How does a small protein grip a surface that is neither wholly greasy nor wholly polar? On this site, part of an ArpU family transcriptional regulator from Weissella ceti, helices set aromatic and aliphatic side chains among polar ones, beside a loop rich in acids. A binder has to cover the oily parts without leaving the polar groups short of partners.

The target sequence is: MALLPELDKRKTIDNVRYLFEKELPRLENMARVSLGSPTISNMPSSRPDGNGNDQKFTDAIWAKNIITNIKAACEYMPEPYRTMLKLRYFDKLTWQAIEERMYISERVGQKRIEQAFMYFAESFYETDDLRVNK

The starting binder is a nanobody: QVQLAESGGGLVQAGGSLRLSCAASGRTSVPFEMGWFRQAPGKERDFVAGINLVLESIYYADSVKGRFTITRDNYKNTLYLQMDSLKPEDTAVYYCKGEYPTLKTPGYYEVWGQGTLVTVSS

In silico complex, binder last:
Amino acid sequence: MALLPELDKRKTIDNVRYLFEKELPRLENMARVSLGSPTISNMPSSRPDGNGNDQKFTDAIWAKNIITNIKAACEYMPEPYRTMLKLRYFDKLTWQAIEERMYISERVGQKRIEQAFMYFAESFYETDDLRVNK
Amino acid sequence: QVQLAESGGGLVQAGGSLRLSCAASGRTSVPFEMGWFRQAPGKERDFVAGINLVLESIYYADSVKGRFTITRDNYKNTLYLQMDSLKPEDTAVYYCKGEYPTLKTPGYYEVWGQGTLVTVSS
């Protein structure tokens, strides 16, 4: 009897890839556009009365905090997977540049990035559970 | 899921001090906001102090300004409330709250600790 459910690797990898390739660029745009805005609330959300509008939770604040949590999840990953994700998705290097810097072939790089996505899913579940069970 | 655990409550004489701690269990979760709330017997839960980690701003209820200090140790993932010049009206159960982002609607979730009792005798 297994203690943990088995993961569907393909679906889990697909979820993580979607986050990094589709959602992260949108989050980065959201965080950038609104950071100069003075619309941010001075009060915690659980006490909305008394001090004005309850707008402390803006799209920009939310997006910045999600990005912070993505970066935090990367920090708990083992090497070399942590470095590979950071180079690709935060330093914006091409796959070729990463392969050269890390001294790996294209085939090794492709295998390594999929394993990195699996490690990321295990690290990120507290913010959003991208793991899919068989 | 992140869990919060308060400690440091107890009985103290008026004019005294206590330091409350709130330890978060999550290893990868970073809150956008944390705070302290308190509930006296028969009363509603009131805001005490808060810290917004994105804006790097700190807020206090008027009743505690100048007496209480909120701080956070990012390395230990622990929130503190230093309470000085305590008064009998500060007697309450003190709760730690964290607000964490999520990709699911409504975009955030709240986590509350179990509470720690502070009793200030006259």

Residues are numbered sequentially along each chain, without an antibody numbering scheme. Every structure and every effect on binding here is computed, not measured. Each mutant is built on, and compared with, the best design so far, which we call the working design.

## Positions 30, 33, 54 and 99

What happens when the binder takes V to T at position 30, E to L at 33, V to T at 54 and E to Y at 99? Predicted binding is weaker, and no reliable pose emerges. In the starting design, V30 in CDR1 rests on the target's T68 and N69, E33 forms a salt bridge with its K56, and V54 in CDR2 lies against its I61, K64 and N65. E99 has no steady partner. Making the valines polar or removing the salt bridge could be costly, but the effects cannot be separated.

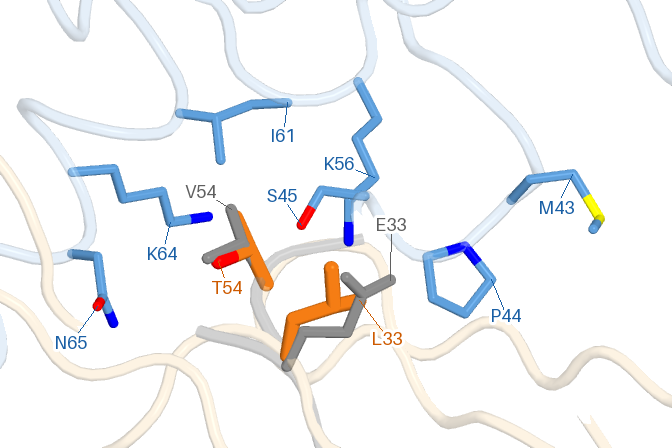
V54T and E33L laid onto the earlier pose near target K56, I61, K64 and N65, with old side chains gray, new ones orange and target residues blue. Only one of the repeated predictions is pictured each time, with dashes for its possible hydrogen bonds; the text goes by what most predictions agree on, which may be fewer bonds.

## Position 106

How does P to R at position 106, in CDR3, fare? Predicted binding is much stronger. The proline had no lasting contact, whereas the arginine lies against the target's W62, despite the like charge of target R26 nearby. The binder's L103 also gains a contact with target F124 and a backbone hydrogen bond with T127, while S29 and Y109 lose contacts with target E126. Arginine suits an aromatic surface, and removing proline may let the loop settle better. This mutant becomes the working design.

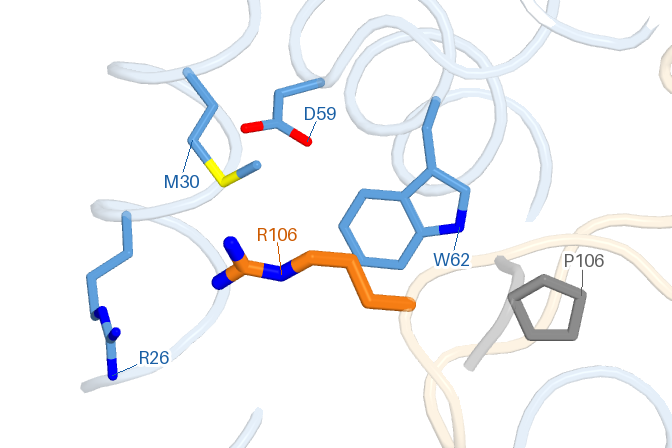
P106R near target R26 and W62, with the old binder laid onto the new pose.

## Position 108

What does Y to L at position 108 do? Predicted affinity is lower. This CDR3 tyrosine lies against the target's F57 and W62, but leucine only grazes W62. Binder contacts with target I40 and P44 also go, though CDR1 gains backbone hydrogen bonds to target N65. A broad ring probably covers the two aromatics better than a branched chain can.

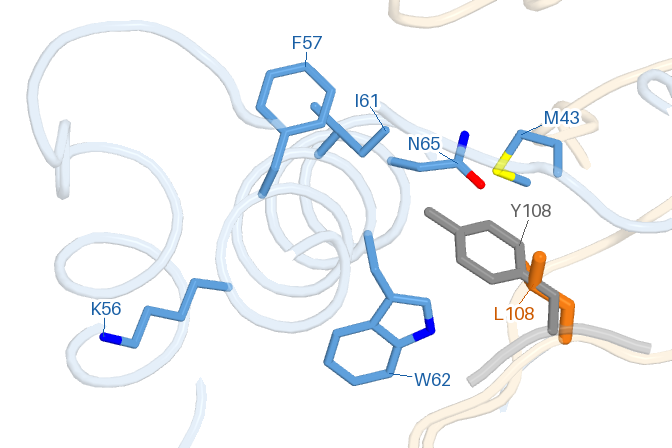
Y108L beside target F57 and W62.

## Position 32

And F to A at position 32, in CDR1? The mutant is predicted to bind far more tightly. Phenylalanine touched the target's I61, while alanine sits against its N65 in a shifted pose. The binder gives up contacts elsewhere, including R27 against target Y76 and T28 against A73, so added contact is not the explanation. The large ring may have kept the binder from seating well against the helix. A32 joins R106 in the working design.

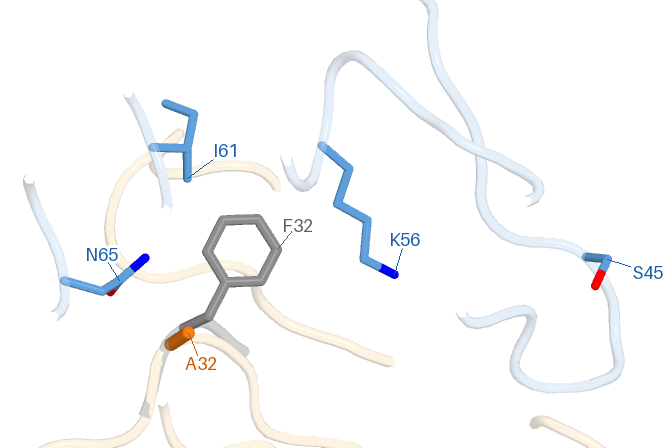
F32A near target I61 and N65.

## Position 59

Does Y to K at position 59 matter? Predicted affinity is about the same. The CDR2 tyrosine rests on the target's M43 and P44, and the lysine meets its N42 instead as the pose shifts. This contact appears to be adaptable, and the working design keeps Y59.

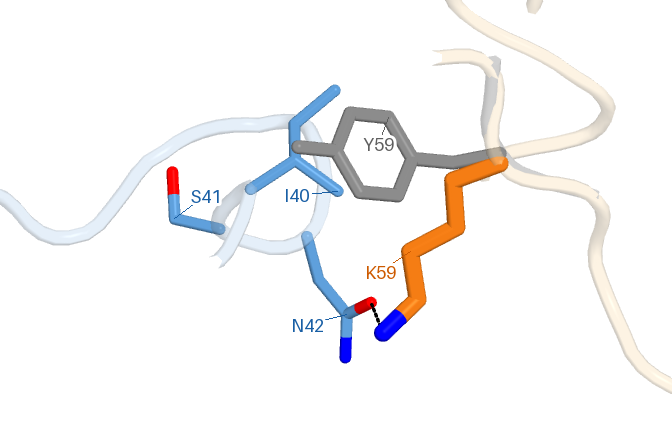
Y59K near target I40, S41 and N42, with the old binder laid onto the new pose.

## Position 102

What follows from T to P at position 102? This substitution is predicted to diminish binding sharply, and the mutant has no dependable pose. In CDR3, T102 hydrogen bonds through its backbone to the target's W62 and also bonds to the backbone of target T127. Proline has neither a hydroxyl nor a backbone NH, and its ring restricts the chain, so it plausibly disrupts the shape this loop needs.

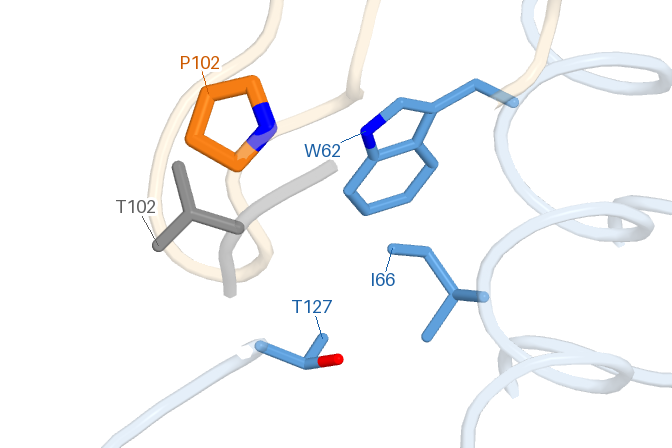
T102P near target W62, I66 and T127.

## Position 32 again

How about A to Q at position 32? Predicted binding is much weaker. Where alanine sat against the target's N65, glutamine reaches I61 and makes a backbone hydrogen bond to N65. The binder's V30 and L55 gain contacts too, while its Y108 leaves target F57. Both phenylalanine and glutamine reach I61 and both do worse than alanine, which suggests that small size is what counts here.

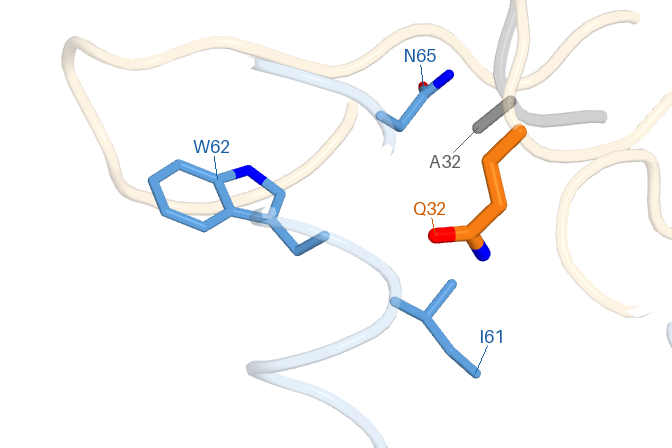
A32Q beside target I61, W62 and N65.

## Position 103

What is the effect of L to N at position 103, in CDR3? Predicted affinity is far lower. Leucine nestles among the target's W62, I66, F124 and D128. Asparagine keeps the backbone hydrogen bond with target T127 and adds a hydrogen bond to D128, but loses the hydrophobic neighbors. The new polar bond apparently cannot pay for leaving that greasy patch uncovered.

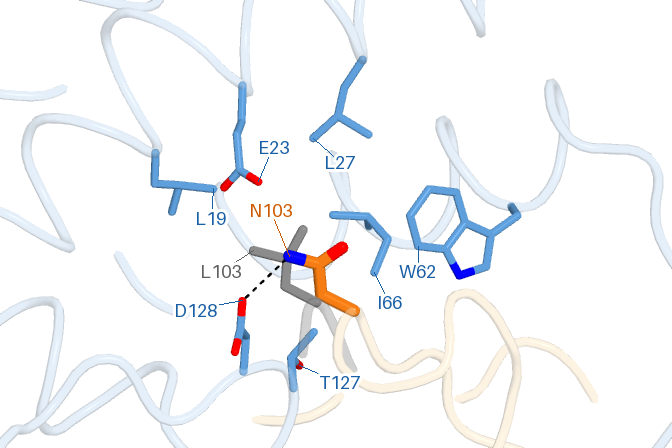
L103N among target W62, I66, T127 and D128.

## Position 55

What comes of L to E at position 55, in CDR2? The mutant is predicted to bind more weakly. Leucine leans on the target's I61, whereas glutamate lies against its I40 and gains no salt bridge. Trading a hydrophobic pairing for an unpartnered charge is the likely cost.

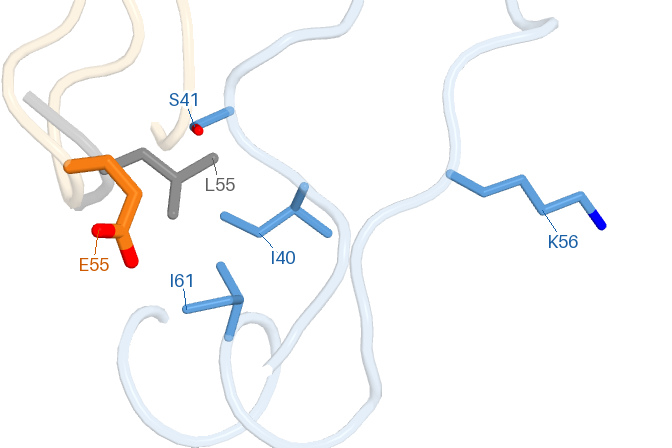
L55E near target I40, K56 and I61.

## Positions 33, 52, 102 and 104

What if we combine E to D at position 33, N to E at 52, T to Q at 102 and K to R at 104? Together they are predicted to boost binding. In a shifted pose, D33 loses the salt bridge to target K56, and E52 in CDR2 brushes target I61 and N65, where asparagine had no steady contact. Q102 keeps the backbone bond to target W62 but drops the bond to T127. R104 meets target D128 more lightly than lysine did, and the binder's L103 leaves F124. These contacts do not explain the gain, and no single substitution can claim it. All four enter the working design.

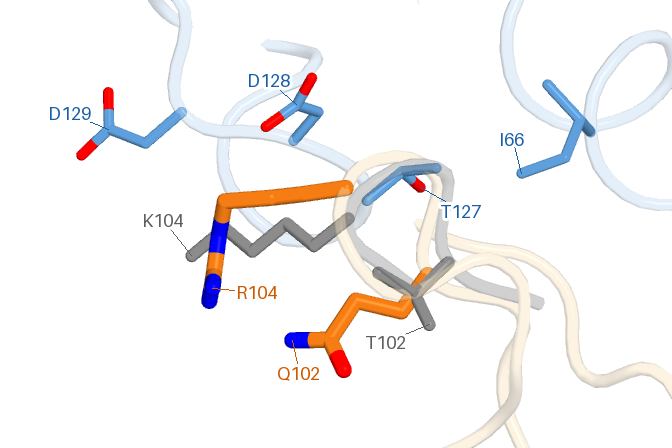
T102Q and K104R near target I66, T127 and D128.

## Position 107

What changes with G to N at position 107? Predicted binding is essentially unchanged. Both residues hydrogen bond to the target's W62 through the CDR3 backbone, which may be why adding a side chain matters so little. G107 stays.

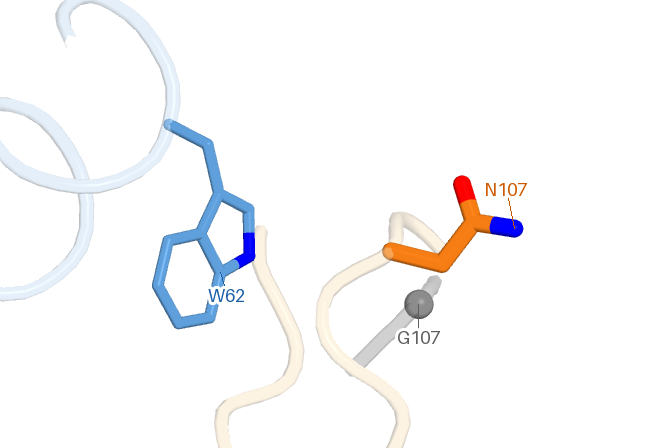
G107N beside target W62.

## Position 101

Where does P to Q at position 101 lead? Predicted affinity is much lower. This CDR3 proline fits against the target's N65 and I66, but glutamine lies against F57 and W62 instead, and the pose moves. Despite new contacts elsewhere, the binder's G107 and Y108 lose their hold on W62, and A32 leaves N65. Proline probably supplies both a compact nonpolar surface and a bend that positions the loop.

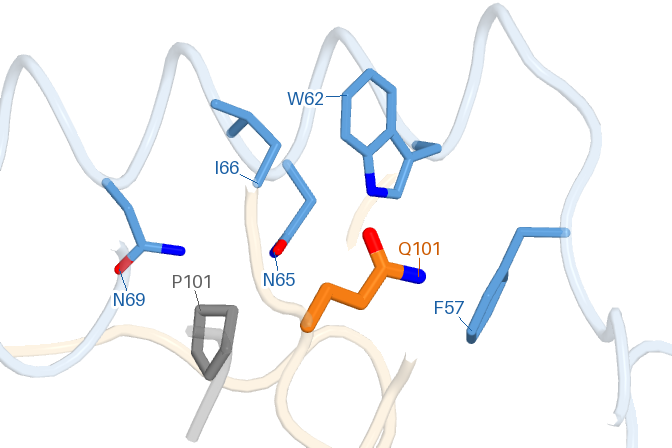
P101Q among target F57, W62, N65 and I66.

## Positions 27, 28, 102 and 103

How does the binder respond to R to H at position 27, T to N at 28, Q to S at 102 and L to R at 103? It is predicted to bind far more weakly. In CDR1, H27 and N28 stay with the target's Y76 but lose the salt bridge and hydrogen bonds to E126, and N28 lacks threonine's bond to target S123. S102 retains the backbone bond to target W62. R103 forms salt bridges with target E23 and D128 yet abandons W62 and I66, as asparagine did. Either the loosened hold on E126 or the uncovered patch could be responsible.

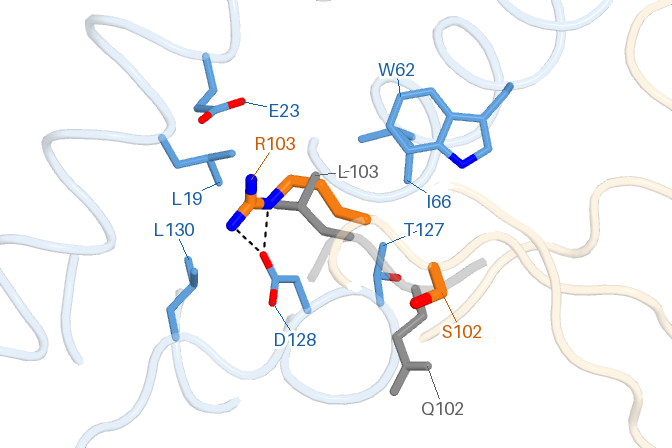
L103R and Q102S near target E23, W62, I66, T127 and D128.

## Positions 29, 54, 55 and 106

What about S to Y at position 29, V to T at 54, L to V at 55 and R to P at 106? Predicted binding is much weaker. Y29 spreads over the target's N69, E126 and T127 but lacks serine's hydrogen bonds to E126. T54 trades contact with target I61 and K64 for a hydrogen bond to N65, and the shorter V55 no longer reaches target L35 or I61. P106 still touches target W62, but in the altered pose the binder's L103 loses W62 and its backbone bond with T127. The blame cannot be assigned, though the result agrees with the earlier preference for arginine at 106.

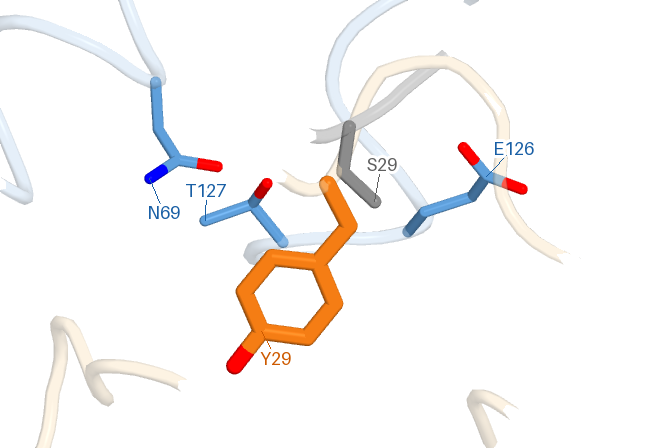
S29Y beside target N69, E126 and T127.

## Positions 27, 55, 101 and 106

What do R to S at position 27, L to H at 55, P to K at 101 and R to L at 106 do together? They are predicted to diminish binding greatly, leaving no trustworthy pose. The original residues supply a salt bridge to the target's E126 and contacts with its L35, I61, W62, N65 and I66. Since all three binder loops change at once, the cause is unresolved.

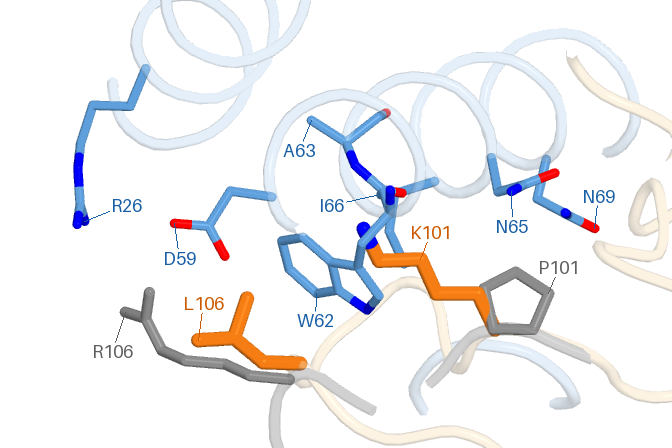
R106L and P101K laid onto the earlier pose near target R26, W62, N65 and I66.

## Position 101 again

What does P to E at position 101 bring? Predicted affinity is far lower, and no convincing pose is found. Glutamate would put a charge where proline meets the target's N65 and I66. Like glutamine and lysine, it is long, polar and flexible, which supports the idea that this spot needs proline's compact ring.

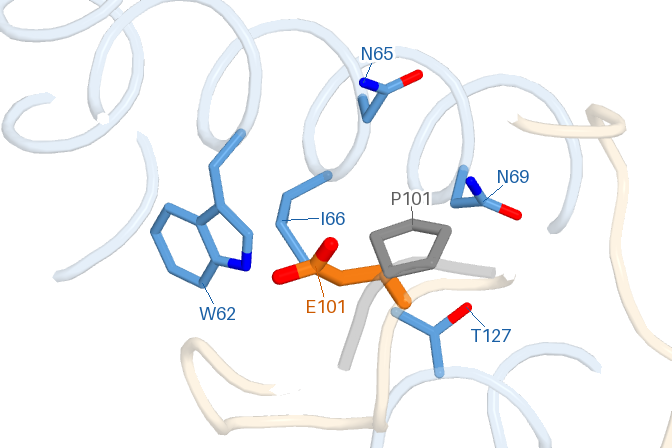
P101E laid onto the earlier pose near target W62, N65 and I66.

## What this target wants

The best design overall carries F32A, E33D, N52E, T102Q, K104R and P106R. It has a confidently modelled interface and is predicted to bind far more tightly than the start.

Its sequence is: QVQLAESGGGLVQAGGSLRLSCAASGRTSVPADMGWFRQAPGKERDFVAGIELVLESIYYADSVKGRFTITRDNYKNTLYLQMDSLKPEDTAVYYCKGEYPQLRTRGYYEVWGQGTLVTVSS

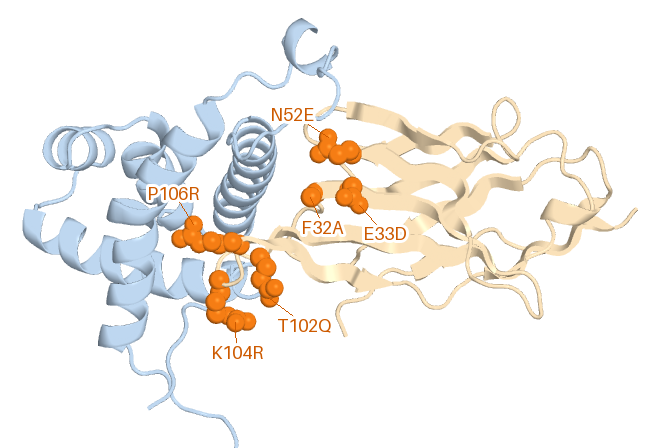
The whole final complex, with the target pale blue, the binder pale orange and side chains that differ from the start as orange spheres.

The predictions favor a CDR3 that wraps the target's W62 and I66, with proline at 101, hydrophobic leucine at 103, arginine at 106 and an aromatic ring at 108. Binder positions 102 and 107 bond to W62 through the backbone and allow some side-chain variety.

In CDR1, they favor a very small residue at 32, against target N65. The binder's R27, T28 and S29 offer charge and hydrogen bonds to target E126, although these residues were only changed in groups. In CDR2, nonpolar L55 and, less certainly, V54 suit the target's I61, while position 59 accepts tyrosine or lysine.

The things to avoid are bulk at 32, proline at 102 or 106, and polar or charged replacements at 55, 101 and 103. On this surface, a new hydrogen bond or salt bridge is not predicted to make up for lost hydrophobic fit.